Student: The target is a bacterial lysozyme with this sequence: MRKLLFILMVLPFTLNVRAEDPPSMLEKAVSNIKRWEGWHRGKMPYIGFGHRLLPHEKLTENLSEAQADSLLRCDLERCLKVFRKYGKDSLLLSLLGFNVGCYRLIGNGKIPKSRLIQKLESGDRDIYREYISFRCYQGKVIPSIERRRKEEFELFYIP

The starting design is a 65-residue minibinder: MTEEEINEAAIEFFEELELVPEGSLKKYREAPSKEERKKILESLAEQAGYEYDSIYDYIKNKKNF

Predicted complex (target, then binder):
């Protein structure tokens, strides 16, 4: 009884370590996010690899790397659910949505739908120009954000 | 609303969301011609990530409440 519970608690961690296999597109996306976000320190409400703390969450910026990885993966999976209907574009959109917010893209009652999503919904997947337009911070075009957009598109856009 | 009032409201919307530089509306108003104002507006809409006709309709319809 106790030994079986111990084995079950360990197995999920061990099964997720696959250093010899080529990384999946999801694993490449996680690594790409970590590279661009870095470790957030002194940037509340952002912690870890860029997770924005929700009001009910009790975490601090002193979280472990494993906790930060889990939060990143949960946030990315939430974006993937939002963009599920966009098929092979869903991962690329999720990389963008992780950084700028999913409602910034799909809109809601207070925010109009973006040109990027309008094009995709019209069946037009020629979206490079629209994708890299998400390069501003505090009203200014930021070169490093533009480089991030171009890299994300190059690595994750599926023709 | 007039077309120009809608155009200015769109730029104010972009400024409120911090999608374009502060002072963008002033630059729009100070442009020397209608053609230059149109170019500025289209550039701001592109930077903000919106198709302008969609923003025009959004602003126009928002005033009907």
């Amino acid at each position: 009884m106790r030994k079986l519970l111990f084995i079950l608690m360990v197995l999920p961690f061990t099964l997720n370590v696959r250093a010899e296999d080529p990384p999946s597109m999801l694993e490449k996306a996680v690594s790409n996010i970590k590279r661009w976000e870095g470790w957030h320190r002194g940037k509340m409400p952002y912690i870890g690899f860029g997770h924005r703390l929700l009001p009910h969450e009790k975490l601090t910026e002193n979280l472990s790397e494993a906790q930060a990885d889990s939060l990143l993966r949960c946030d990315l999976e939430r974006c993937l659910k939002v963009f599920r209907k966009y098929g092979k574009d869903s991962l690329l959109l999720s990389l963008l949505g992780f950084n700028v917010g999913c409602y910034r893209l799909i809109g809601n009652g207070k925010i109009p739908k973006s040109r990027l999503i309008q094009k995709l919904e019209s069946g037009d997947r020629d979206i490079y120009r629209e994708y890299i337009s998400f390069r501003c911070y505090q009203g200014k075009v930021i070169p490093s954000i533009e480089r991030r957009r171009k890299e994300e598109f190059e690595l994750f856009y599926i023709p | 609303m007039t077309e120009e009032e809608i155009n200015e409201a769109a730029i104010e919307f972009f400024e409120e969301l911090e999608l374009v530089p502060e002072g963008s509306l002033k630059k729009y108003r100070e442009a020397p011609s209608k053609e230059e104002r149109k170019k500025i507006l289209e550039s701001l809409a592109e930077q903000a990530g919106y198709e302008y006709d969609s923003i025009y309709d959004y602003i126009k319809n928002k005033k009907n409440f």

Where do they meet?

Tutor: The binder's F13, Y50, I55 and Y58 gather around the target's P112. Binder residues 46 to 54 run past the target's R104, R115, Q118 and R129, while the binder's E18, P21 and Q47 meet a target loop containing Q138 and G139. All structures and binding effects here are computed and would need testing by experiment. Each candidate is compared with the parent, the best design so far.

Student: What does the mutation G49->W do?

Tutor: Predicted affinity falls. The binder's G49 sits in a loop and makes a backbone hydrogen bond with the target's R115. With tryptophan there is no reliable binding pose, perhaps because its rings cannot fit where the backbones come so close.

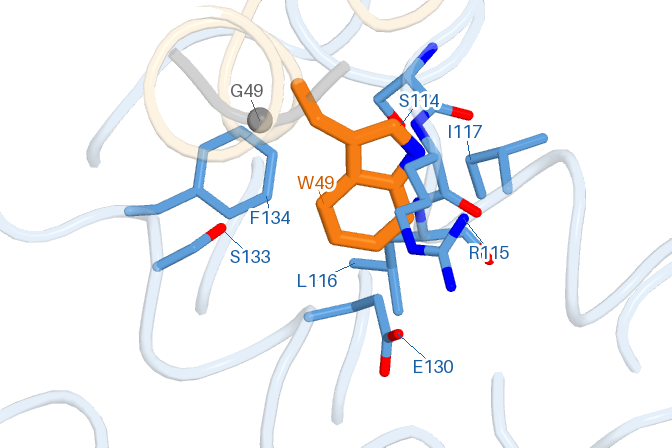
G49->W is overlaid on the parent's pose near target R115, E130 and F134, with the old side chain gray, the new one orange and target residues blue. Each close-up shows one of several predicted models, with close polar atoms joined by dashes; the discussion ignores those that don't recur across predictions.

Student: What about E18->N/V20->Y/Y50->M?

Tutor: A predicted loss. In the parent, E18 holds the target's Q138 and G139, V20 grazes G139, and Y50 lies along target residues 112 to 114. The candidate has no dependable pose, and the blame cannot be assigned to one mutation.

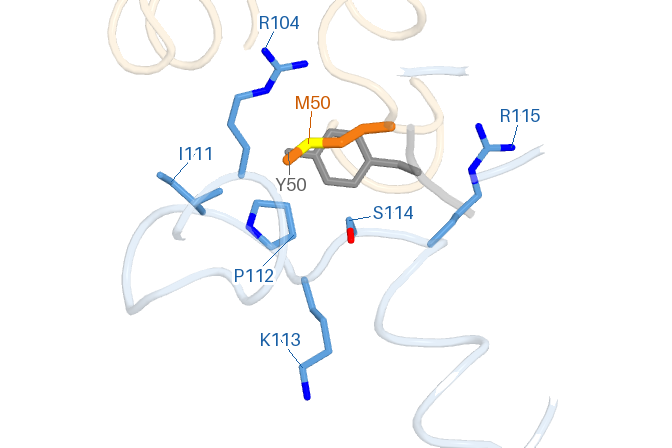
Y50->M is shown near target R104, P112, K113 and S114.

Student: And Q47->K, in the binder's third helix?

Tutor: It lowers predicted affinity. Q47 rests against the target's C136 and V141 and hydrogen-bonds to the backbone of G139. Lysine leaves the pose uncertain; a longer, positive side chain may be a poor substitute for an amide on this arginine- and lysine-rich surface.

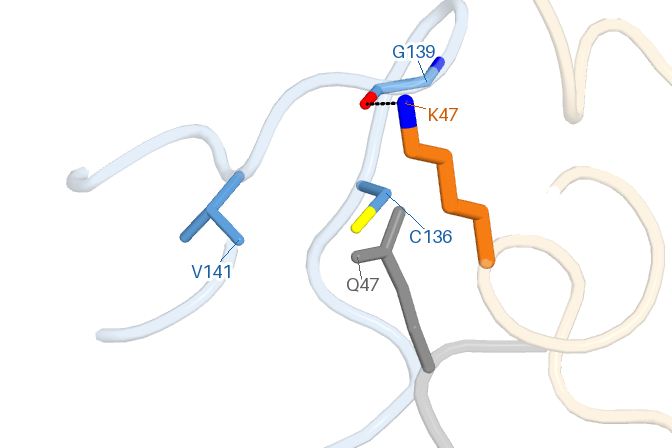
Q47->K is shown with target C136, G139 and V141.

Student: How does S54->T fare?

Tutor: It brings a large predicted gain and becomes the parent. Serine, in the binder's fourth helix, hydrogen-bonds to the target's Q118. Threonine keeps that bond and also presses against Q118, so its extra methyl probably improves the fit without sacrificing the hydroxyl.

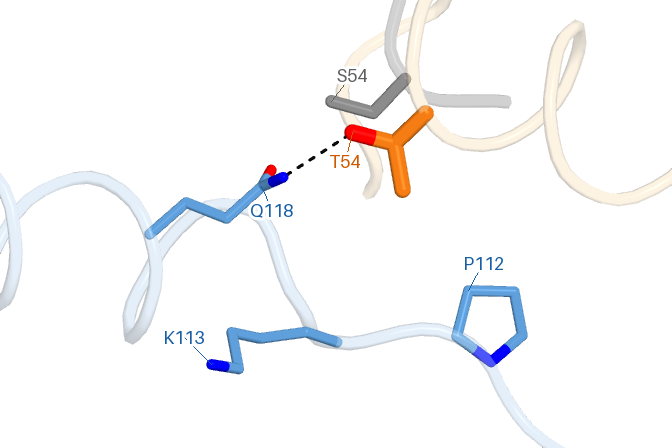
S54->T is shown with target P112, K113 and Q118.

Student: What happens next door with I55->Y?

Tutor: Predicted affinity falls sharply. In this parent I55 only brushes the target's P112, and tyrosine gives no trustworthy pose. The ring may crowd its neighbours, though so light a contact explains little.

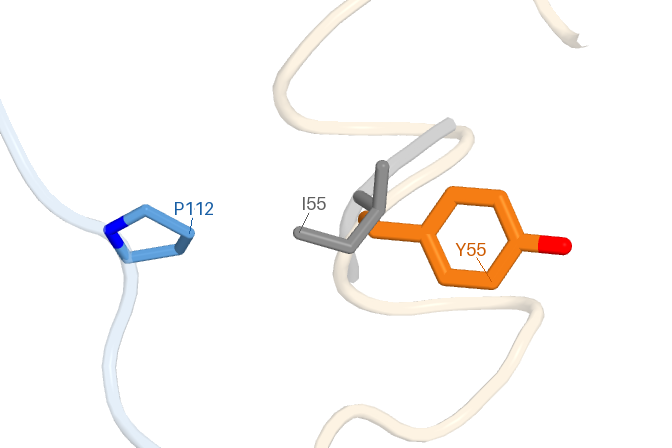
I55->Y is shown beside target P112.

Student: And T54->A?

Tutor: That is a large predicted loss. Alanine has no hydroxyl to bond with the target's Q118 and scarcely reaches it. The binder's Y50 gains a hydrogen bond to the target's R104, but evidently that does not compensate. Position 54 seems to need both hydroxyl and methyl.

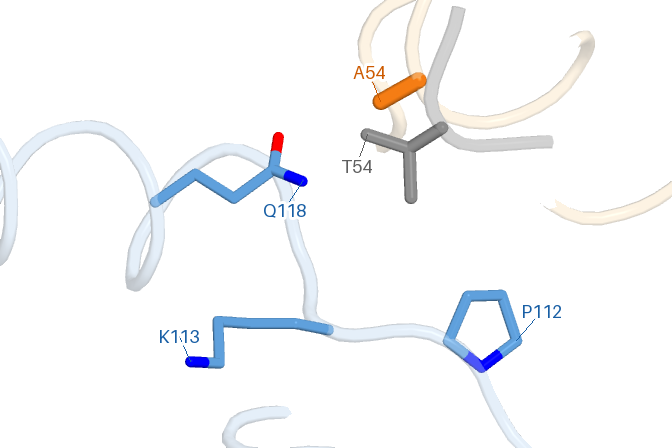
T54->A is shown with target P112, K113 and Q118.

Student: What does V20->T do?

Tutor: Predicted affinity drops. Both side chains only skim the target's G139. Elsewhere, the binder's E46 gains a salt bridge to the target's R115, while T54 loses its close fit against Q118. That distant change may matter, but the local contact offers no explanation.

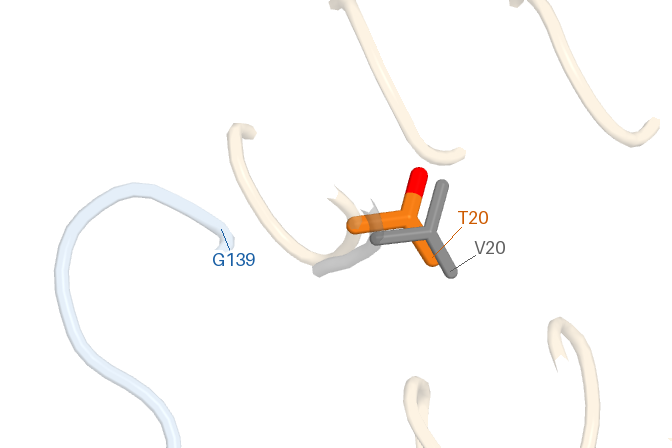
V20->T is shown beside target G139.

Student: And P21->K, in the same binder loop?

Tutor: The result is a predicted loss. Proline nestles against the target's G139, whereas lysine makes a backbone hydrogen bond to it. The new bond may be worth less than the ring's packing and rigidity.

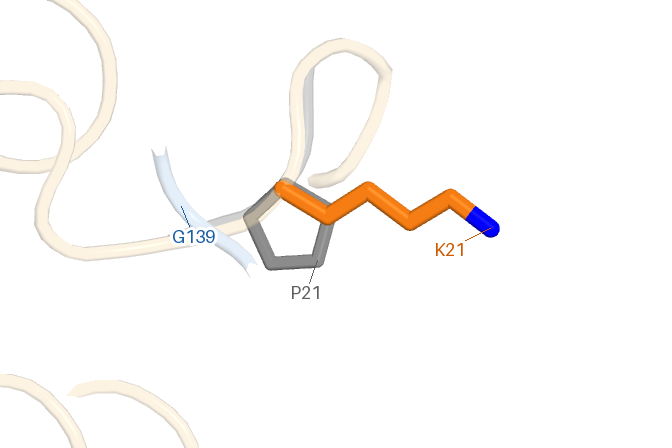
P21->K is shown beside target G139.

Student: How about F13->H/A48->L/E51->K?

Tutor: Predicted affinity falls steeply. In the parent, F13 covers the target's P112, the backbone of A48 bonds to R104, and E51 lies against R115. No convincing pose remains. A more polar ring, added bulk or a positive charge beside arginine could each be responsible.

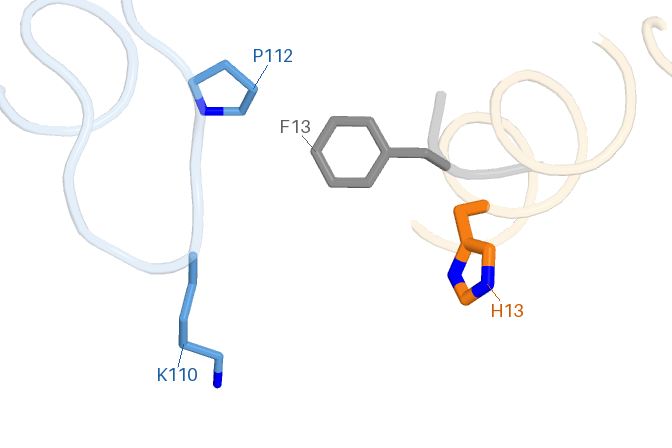
F13->H is overlaid on the parent's pose near target K110 and P112.

Student: What about P21->A?

Tutor: A large predicted loss. Alanine contacts the target's Q138 instead of G139. The binder's E18 loses its hold on both, and Q47 leaves the target's C136, although E46 gains a salt bridge to R115. This suggests proline shapes the loop so that nearby residues can make their contacts.

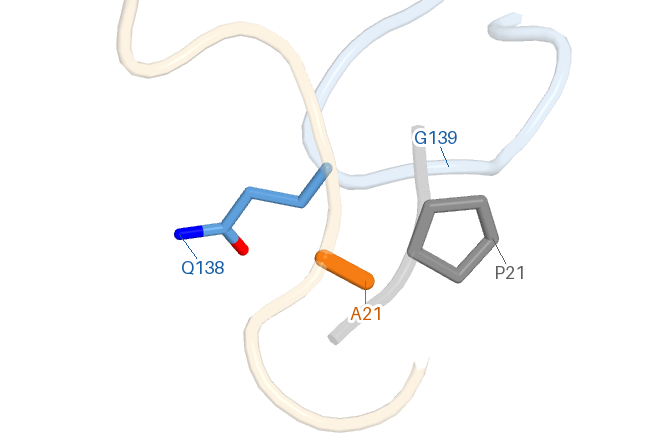
P21->A is shown with target Q138 and G139.

Student: And G49->N?

Tutor: Predicted affinity rises, and this becomes the parent. Asparagine keeps the backbone bond with the target's R115, adds hydrogen bonds to S133 and the backbones of R115, L116 and E130, and leans on F134. The binder's Y50 also gains a bond to R104. A compact amide can both donate and accept hydrogen bonds, and it seems to suit a polar niche too tight for tryptophan.

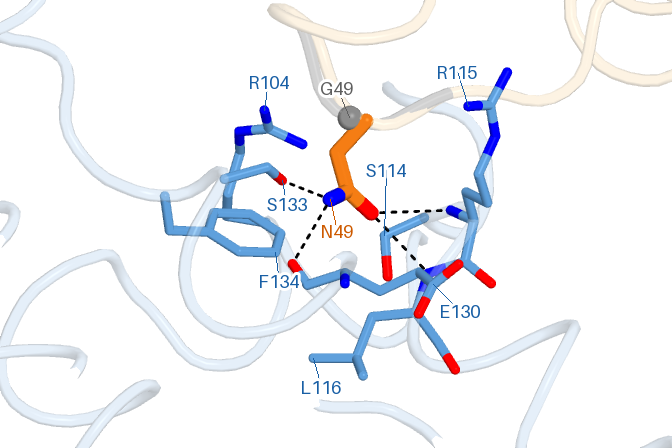
G49->N is shown with target R115, L116, E130, S133 and F134.

Student: What does Y50->F do?

Tutor: It gives a predicted loss. The ring keeps the target's P112 and K113, trading S114 for I111, and the backbone bond to R115 survives. The binder's E51 also gains contact with Q118. But the hydrogen bond to the target's R104 goes with the hydroxyl, which is the likely cost.

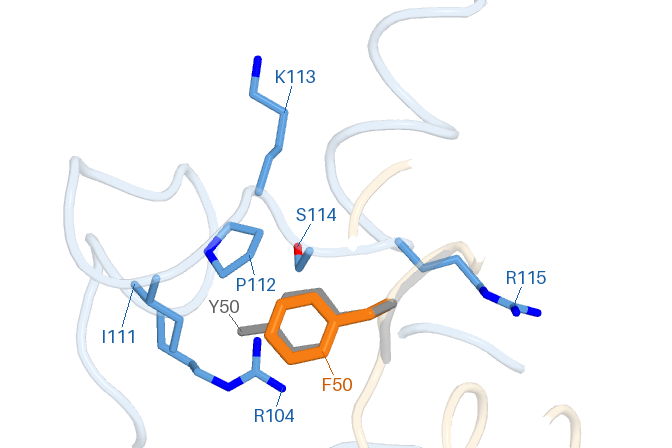
Y50->F is shown with target R104, I111, P112 and K113.

Student: And A45->H?

Tutor: Predicted affinity falls a long way. A45, in the third helix, makes only glancing contact with the target's R115, and histidine leaves no credible pose. There may be too little room for a ring.

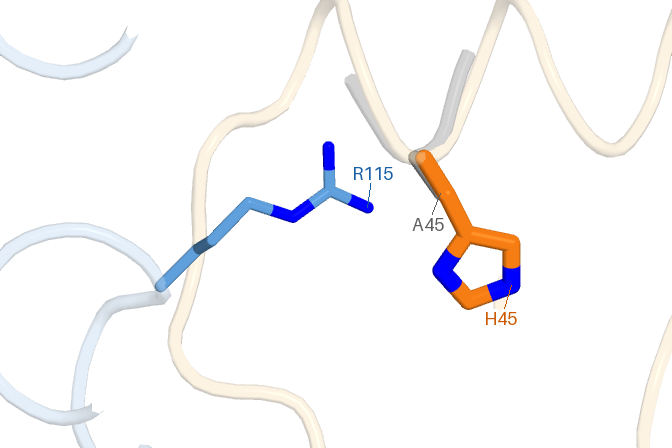
A45->H is overlaid on the parent's pose beside target R115.

Student: How does E46->D compare?

Tutor: Predicted affinity is essentially unchanged, so the parent stays. Glutamate forms a salt bridge with the target's R129, and the shorter aspartate pairs with R115 instead. The exchange appears to be even.

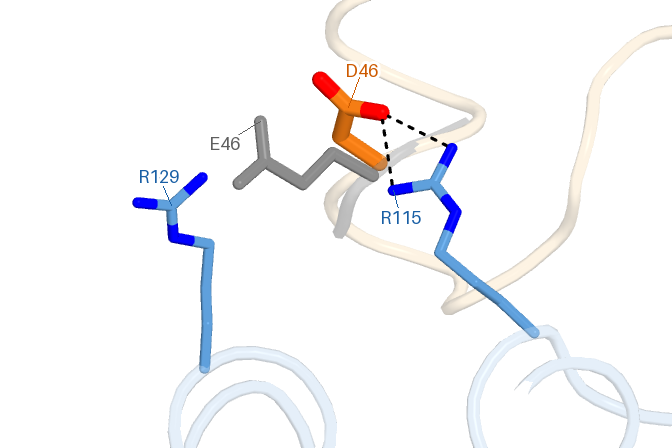
E46->D is shown with target R115 and R129.

Student: What about P21->M?

Tutor: There is a large predicted loss. Proline's contact with the target's G139 gives way to an unresolved pose. Methionine is hydrophobic but flexible, so, as with lysine and alanine, the missing ring is a plausible cause.

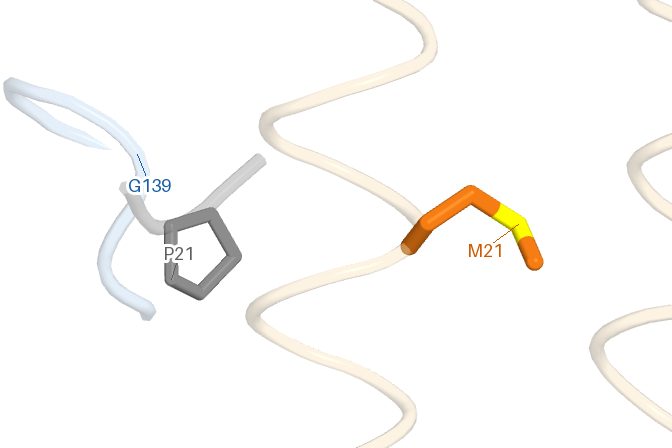
P21->M is overlaid on the parent's pose beside target G139.

Student: And Y50->E?

Tutor: Predicted affinity drops heavily, with no reliable pose. Tyrosine bonds to the target's R104 and spreads over P112, K113 and S114. A negative charge might seem apt here, but glutamate probably cannot replace that broad ring, which phenylalanine at least retained.

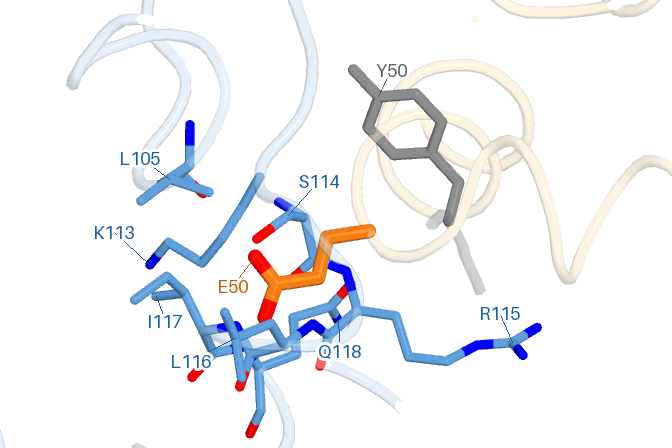
Y50->E is overlaid on the parent's pose near target K113, S114 and R115.

Student: What happens with E18->Y?

Tutor: Predicted affinity declines. Tyrosine preserves the contact with the target's Q138 and the backbone bond with G139, while the binder's Y58 loses its packing against K110. Removing a negative charge may also hurt, but the local contacts do not account for the result.

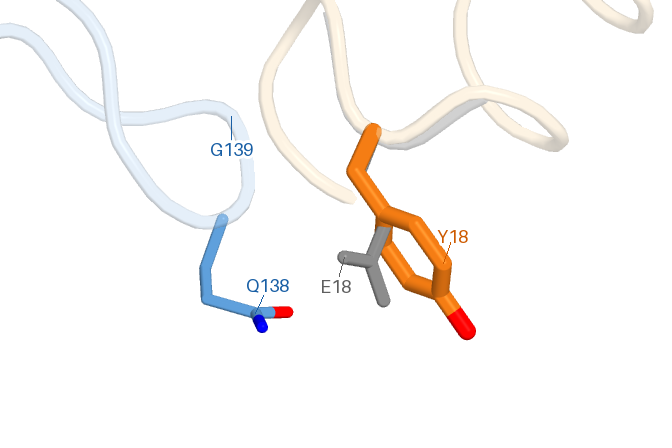
E18->Y is shown with target Q138 and G139.

Student: How about L17->M/I55->L/Y58->F?

Tutor: Predicted affinity holds about level, and the parent is retained. M17 sits more firmly against the target's I111 than leucine did, and position 55 still only brushes P112. F58 gives up tyrosine's hydrogen bond to the backbone of K110, keeps its packing on K110 and P112, and adds I111. These changes may offset one another.

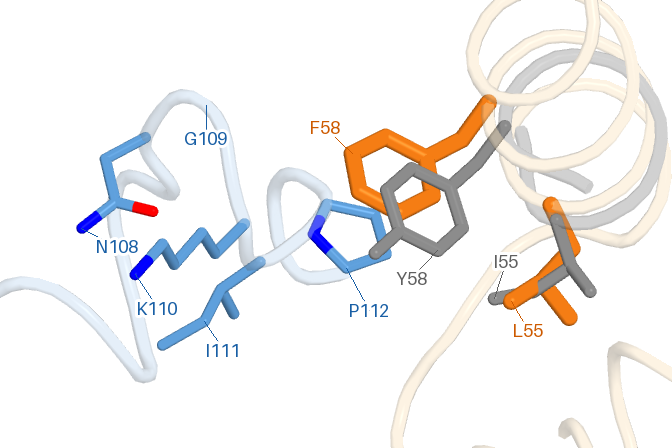
Y58->F and I55->L are shown with target K110, I111 and P112.

Student: And F14->L/E46->D/Y58->F?

Tutor: A predicted gain, making this the new parent. Position 14 has no lasting target contact either way, and D46 again switches from the target's R129 to R115. F58 loses the bond to K110 but now spans target G109 through P112, and the binder's L17 settles against I111. E46->D was neutral alone and Y58->F was part of a neutral set, but that does not isolate F14->L, so the credit belongs to the combination.

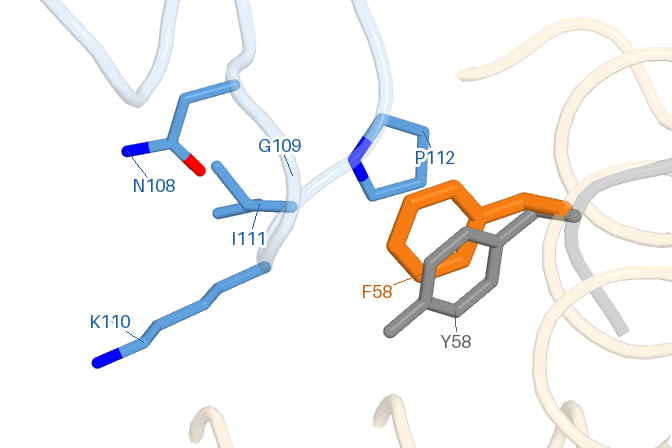
Y58->F is shown with target G109, K110, I111 and P112.

Student: Which design is best overall?

Tutor: That one, carrying F14->L/E46->D/G49->N/S54->T/Y58->F. Its predicted affinity is far above the starting design's, and its interface is modelled with confidence. Its sequence is: MTEEEINEAAIEFLEELELVPEGSLKKYREAPSKEERKKILESLADQANYEYDTIYDFIKNKKNF

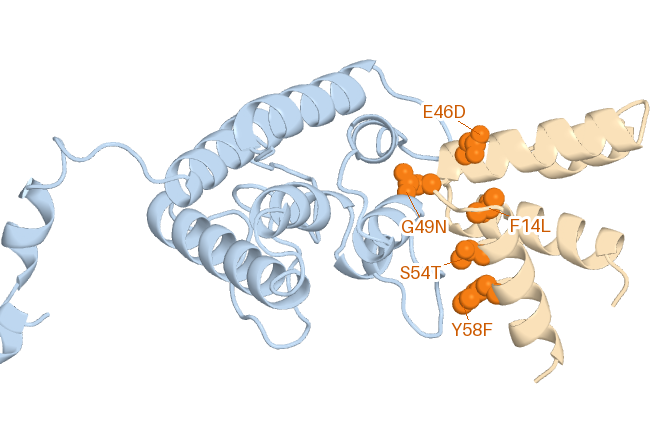
The whole final complex is shown with the target pale blue, the binder pale orange and side chains that differ from the start as orange spheres.

Student: So what does this target want from a binder?

Tutor: The predictions favor compact polar side chains at two binder positions: threonine at 54, against the target's Q118, and asparagine at 49, bonding to S133 and the nearby backbone. They favor tyrosine at 50, with its ring over target residues 112 to 114 and its hydroxyl toward R104. Beside the target's G139, they favor keeping the binder's P21, Q47, E18 and V20.

In the best model, the binder's hydrophobic F13, L17 and F58 cover the target's I111 and P112, though their separate contributions are untested. Either acidic residue at 46 finds a target arginine.

The predictions argue against bulky rings at binder positions 45, 49 and 55, lysine at 47, replacing the proline at 21, and removing the hydroxyl at 50 or 54.